Interviewer: A tyrosine on a target helix meets all three binding loops of this nanobody. The target is antibiotic biosynthesis monooxygenase from Gemmobacter.

Target sequence: MLAKIYNLRFQNLNDARHAATYISEGMGGLVGELNISGLTVLLRKEGVVQAIARFDTQEDFVRVQNKRPDVISLLQKRFPCMIEDIAAVTVYSYEREAVSTV

Starting nanobody: QVQLQESGGGLVQPGGSLRLSCAASGLISRFNVASWYRQAPGKERELVATTYTRSGITQYADSVKGRFTISRDNAKNTVSLQMNSLKPEDTAVYYCNLVRLRSDGGDEYWGQGTQVTVSS

The predicted pose of the binder on its target:
């Protein structure tokens, strides 16, 4: 099981806050198309956003490794930031199953 | 290829209101993100307001929060910015921005801009 991590460092927290929503909406809308099995978007006080996308197969992972998704590339045009693309192996993941809202 | 055209700009007194509208040649429902930007003379273009199609979430620059409202009307195929309690510092050219996000081939479109001037 593989993960792609995007570390995005913005000029300030306000940009990071807006960018976190942009990534959440953009990547969240693409989870089916990209076959993402888990997505976490984190906002840090230092003006950093971390987007962590998990994949069940090598094939799906390689697809995003070969080309950065446009949601990430277009984000740099909206908010100046430095981006680090990190490949990782998911060693452990726990997520409480969402309770049905009745 | 999508063409965007803003309207509704003009001259208004401080404290006044304007409603900007953005018309698109293609369906706005196909775009994930709609935004208004503004650029005053000698300044960098800044993000004013954003709305997200899927969730309906809206976000605003701190300088306009509580005074401006972004909205989208799929039936009229328009994105609007209601600007209330206008201040001289709101004077700028306002641009409509639409973004379509896909895994490959995402697109970004800009309008030509509409002038808003807040002055006595």

What surrounds that tyrosine?

Designer: It is target Y22, with T21 and E25 on the same helix and R78 on another. Numbering runs sequentially along each chain, not by an antibody scheme, and every substitution is in the binder. All structures and binding effects here are computed, not measured.

Interviewer: In CDR2, R54 forms a salt bridge with target E25. What does R54->F do?

Designer: The predicted effect is negative. F54 rests against E25 and hydrogen-bonds to it through the backbone, which probably cannot replace the charge pairing.

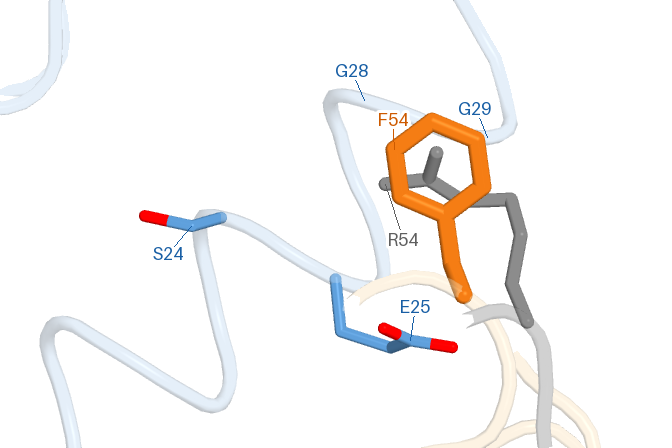
R54->F near target E25, with the old side chain gray, the new one orange and target residues blue. Only one of the repeated predictions is pictured each time, with dashes for its possible hydrogen bonds; only those that persist from model to model count as bonds in the text.

Interviewer: And R54->Y/L101->W, changing that arginine and a CDR3 leucine touching target Y22 and V71?

Designer: This also has a negative predicted effect. W101 hydrogen-bonds to Y22, but binder V33 loses Y22, and Y54 finds no stable partner. The missing salt bridge may again contribute.

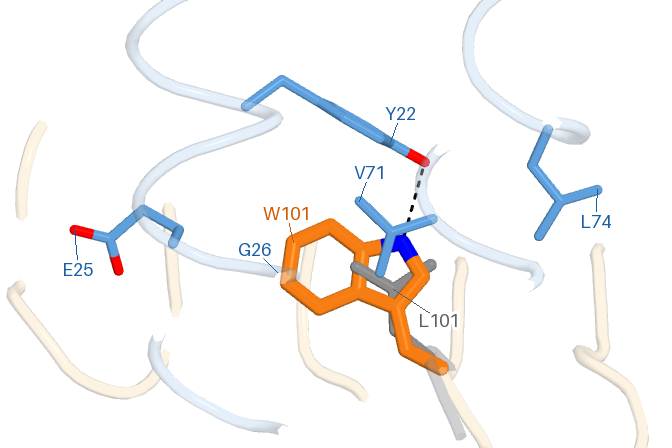
L101->W among target Y22, E25, G26 and V71.

Interviewer: S35 hydrogen-bonds to target R78. Y52, in CDR2, lies against target T21, Y22 and E25 and bonds to Y22's backbone. What about S35->N/Y52->R?

Designer: The predicted effect is strongly negative. The binder cannot be placed reliably, so no new contacts explain it.

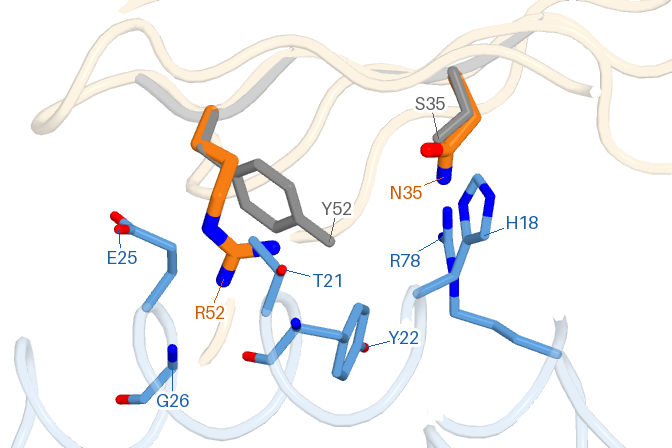
S35->N/Y52->R overlaid on the earlier pose, near target Y22 and R78.

Interviewer: S35->N/Q59->I changes that serine and a CDR2 glutamine contacting target H18 and T21. The result?

Designer: Strongly negative in prediction, again without a dependable placement. S35->N is a shared suspect, though never isolated, and isoleucine cannot keep glutamine's hydrogen bond to T21.

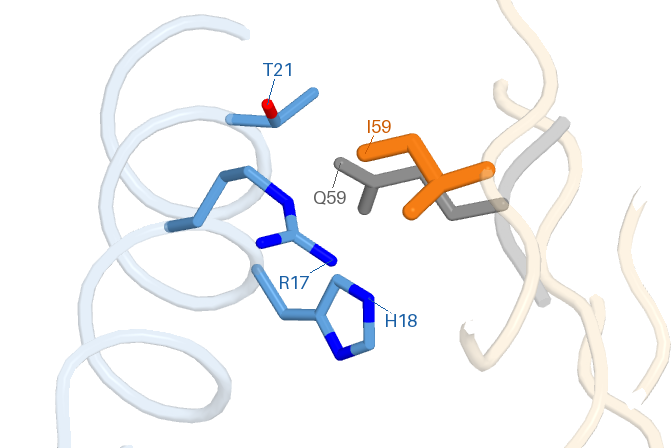
Q59->I beside target R17, H18 and T21.

Interviewer: What of Y52->W/N97->L, enlarging the ring against target Y22 and replacing a CDR3 hydrogen-bond partner of target R78?

Designer: Its predicted effect is negative. W52 covers the helix without the backbone bond, L97 only grazes R78, and binder S35 loses its bond there. Binder E108 gains a salt bridge to R78, apparently too little compensation.

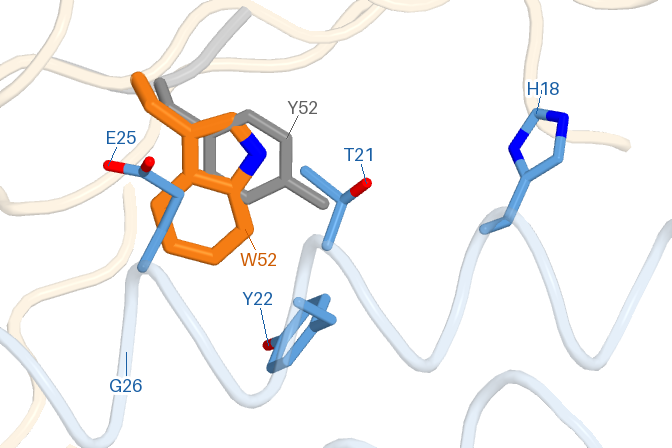
Y52->W against target T21, Y22, E25 and G26.

Interviewer: And Y52->N/I57->V, shrinking two CDR2 residues that touch target T21?

Designer: A large negative effect is predicted, with no trustworthy binding geometry. Losing the ring is a plausible cause, but valine could contribute.

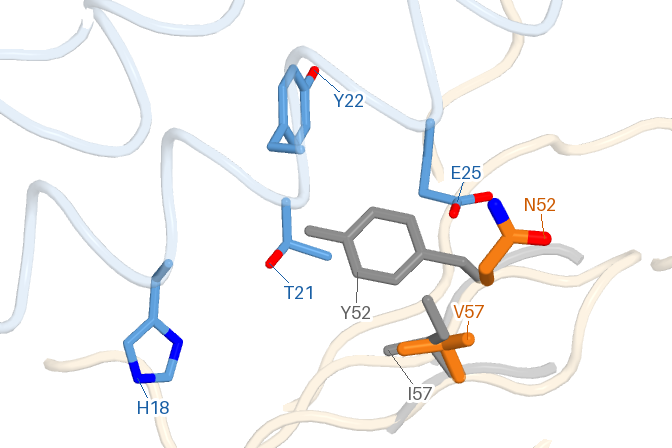
Y52->N/I57->V overlaid on the earlier pose, near target T21 and Y22.

Interviewer: What does L101->F do at the leucine's contact with target Y22 and V71?

Designer: The predicted effect is positive, and this variant becomes the running best. F101 keeps both partners and adds target G26 and L74. The broader hydrophobic surface seems to outweigh a lost salt bridge between binder D104 and target K67.

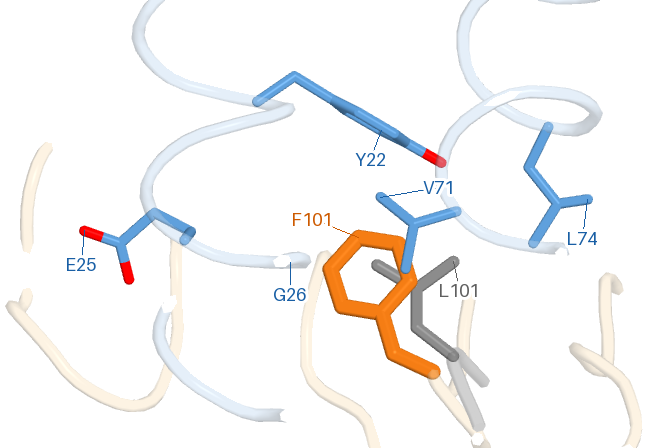
L101->F among target Y22, G26, V71 and L74.

Interviewer: On that background, Y52->F/S103->G changes the tyrosine bonded to target Y22 and a CDR3 serine contacting target E33 and L34. What happens?

Designer: The predicted effect is about neutral, so the running best stays. F52 keeps its packing without the hydrogen bond, and G103 retains only a backbone bond to E33. The substitutions might offset each other.

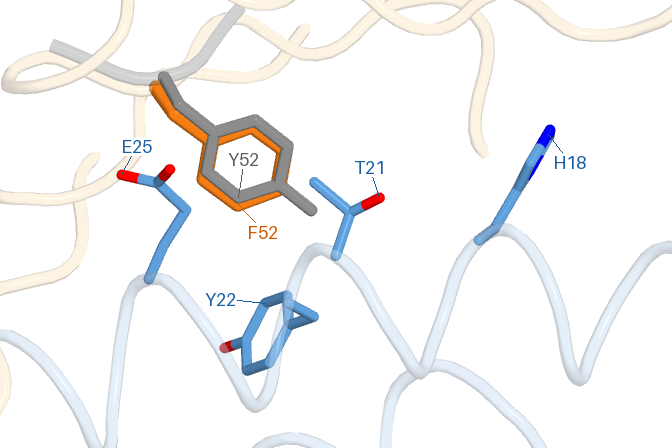
Y52->F beside target T21, Y22 and E25.

Interviewer: S103->A/G106->D changes the same serine and a CDR3 glycine whose backbone bonds to target D70. How does it fare?

Designer: Its predicted effect is positive, and both substitutions join the running best. A103 sits against target E33 and L34 without hydrogen bonds, while D106 touches target L74 and forms a salt bridge with target R68. That pairing may help, but neither substitution is isolated.

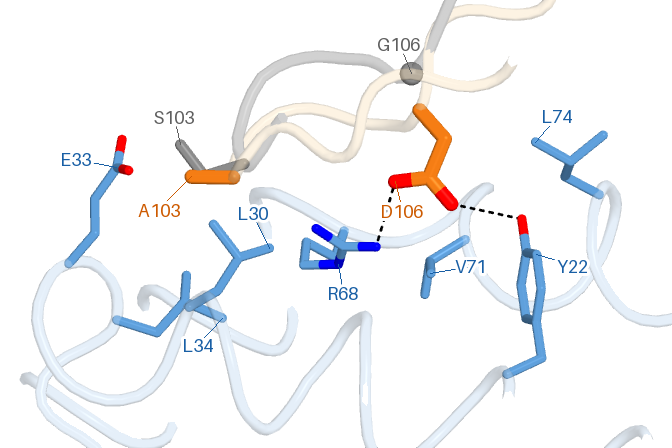
S103->A/G106->D near target E33, L34, R68 and L74.

Interviewer: What about Y52->D, replacing the ring against target T21, Y22 and E25?

Designer: The predicted effect is sharply negative, and the binder's position becomes uncertain. Aspartate likely sacrifices packing while bringing a like charge toward E25.

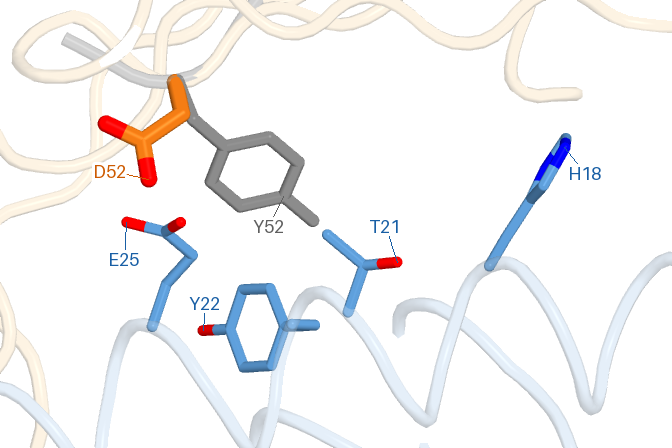
Y52->D overlaid on the earlier pose, near target Y22 and E25.

Interviewer: In CDR1, V33 touches target Y22. And V33->Y?

Designer: That brings a large negative predicted effect. Y33 keeps Y22 and hydrogen-bonds to target R78, but binder N97 loses R78 and framework L47 loses target F79. The bulkier side chain may disturb its neighbours.

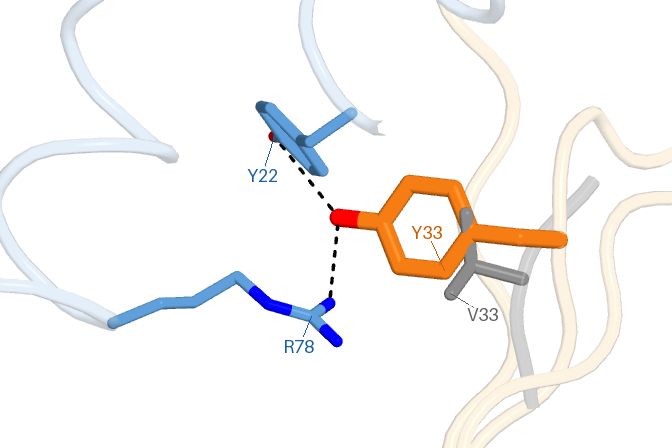
V33->Y beside target Y22 and R78.

Interviewer: V33->P/F101->M changes that valine and the ring now touching target Y22, E25 and G26. What follows?

Designer: A negative predicted effect. P33 still meets Y22, and M101 contacts target Y22, G26 and V71. Methionine's flexibility or proline's backbone constraint could be responsible.

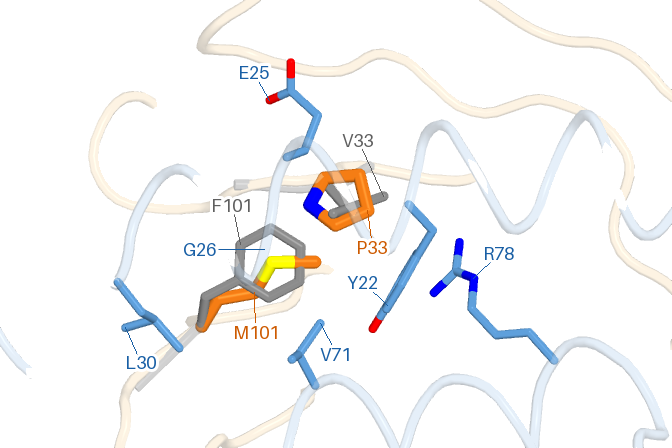
V33->P/F101->M near target Y22, G26 and V71.

Interviewer: What does Y52->F do alone, given the tyrosine's bond to target Y22's backbone?

Designer: Here the predicted effect is negative. The ring keeps its partners but the bond disappears, suggesting that the hydroxyl matters. The earlier neutral result may reflect S103->G or the different background.

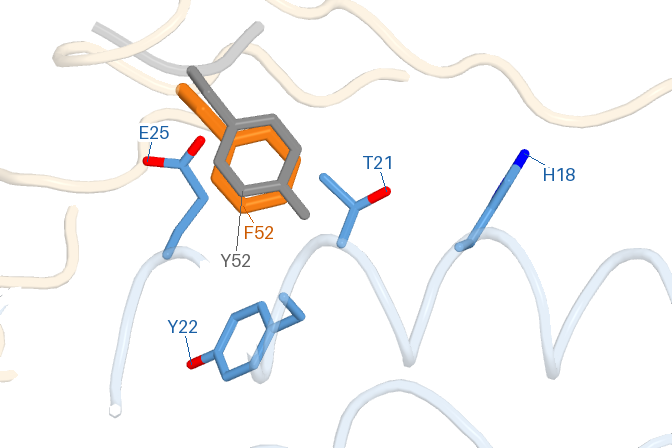
Y52->F near target H18, T21, Y22 and E25.

Interviewer: And Y52->L/G105->E, changing that tyrosine and a CDR3 glycine that skims target K67, R68 and D70?

Designer: The effect is predicted to be strongly negative. L52 loses target Y22, binder S55 loses its bond to target E25, and E105 makes only glancing contact. Leucine probably covers the helix less well.

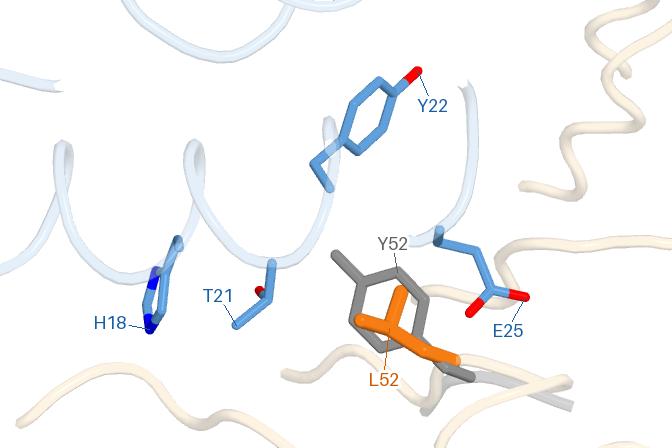
Y52->L beside target T21, Y22 and E25.

Interviewer: T50 in CDR2 just brushes target R78, as D104 in CDR3 does target K67. What about T50->D/D104->Y?

Designer: Its predicted effect is heavily negative. D50 scarcely reaches target H18, and Y104 has no lasting partner. These contacts do not explain so large a change.

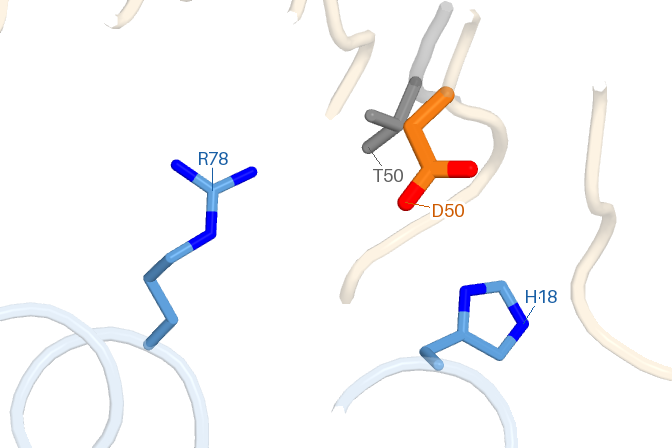
T50->D near target H18 and R78.

Interviewer: F101->I/A103->L alters the ring against target Y22 and the alanine against target E33 and L34. The outcome?

Designer: A strongly negative effect is predicted. I101 touches target Y22, G26 and M27, while L103 keeps its partners and adds target K67. Branched side chains may fit less well despite making contact.

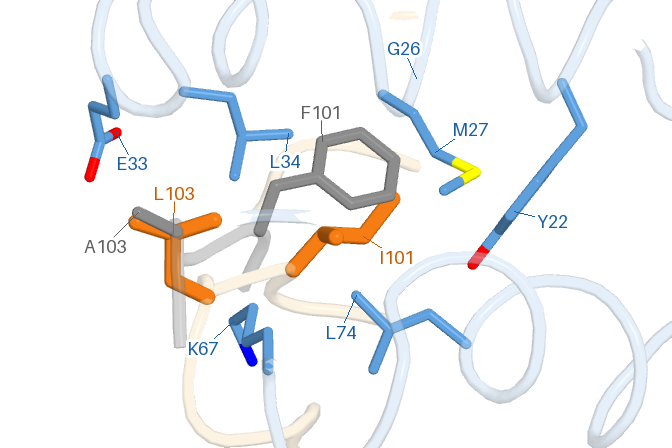
F101->I/A103->L among target Y22, M27, E33, L34 and K67.

Interviewer: S55 in CDR2 hydrogen-bonds to target E25, and R102's backbone in CDR3 bonds to target R68. What does S55->T/R102->S do?

Designer: The predicted effect is positive, making this the running best. T55 keeps the E25 bond, and S102's backbone bonds to target K67. Binder D106 gains a salt bridge to K67 and a backbone bond with target P69. Removing arginine beside this basic stretch may help the loop settle, though threonine could share the credit.

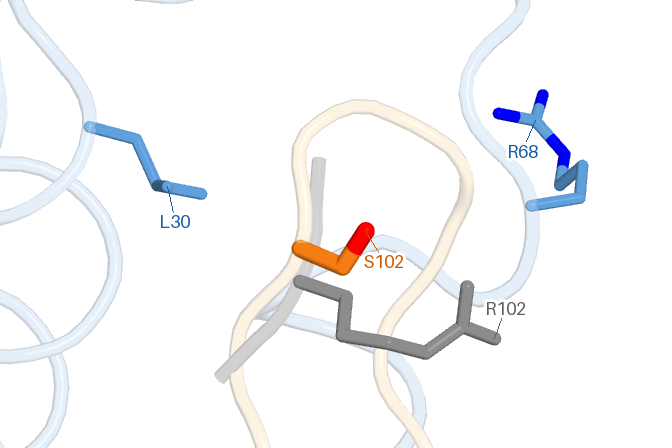
R102->S near target L30 and R68.

Interviewer: Which design comes out best overall?

Designer: The one carrying S55->T/L101->F/R102->S/S103->A/G106->D. Against the start, the predicted effect is strongly positive, and the interface is modelled with confidence.

Its sequence: QVQLQESGGGLVQPGGSLRLSCAASGLISRFNVASWYRQAPGKERELVATTYTRTGITQYADSVKGRFTISRDNAKNTVSLQMNSLKPEDTAVYYCNLVRFSADGDDEYWGQGTQVTVSS

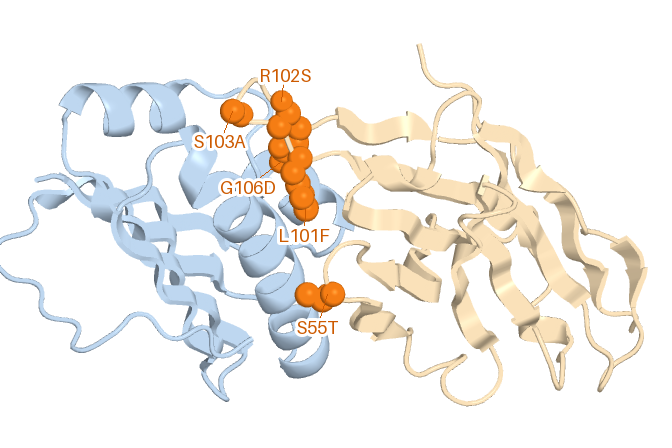
The final complex, with the target pale blue, the binder pale orange and substituted side chains as orange spheres.

Interviewer: So what does this target want from a binder?

Designer: The predictions favor aromatic rings around target Y22: tyrosine at binder position 52, for packing and a bond to the target's backbone, and phenylalanine at 101. Target E25 is suited by binder R54's positive charge and a small hydroxyl side chain at 55. Target R78 has compact polar partners in binder S35, T50 and N97, while binder Q59 bonds to target T21. In CDR3, the favored combination is small residues at 102 and 103 with aspartate at 106, facing target K67 and R68.

They disfavor replacing binder Y52, especially with a nonaromatic residue, trading R54 for a ring, or putting tyrosine at 33. Variants altering binder 35, 50 or 97 also fare worse in prediction, though each carries a second substitution, so that warning is less certain.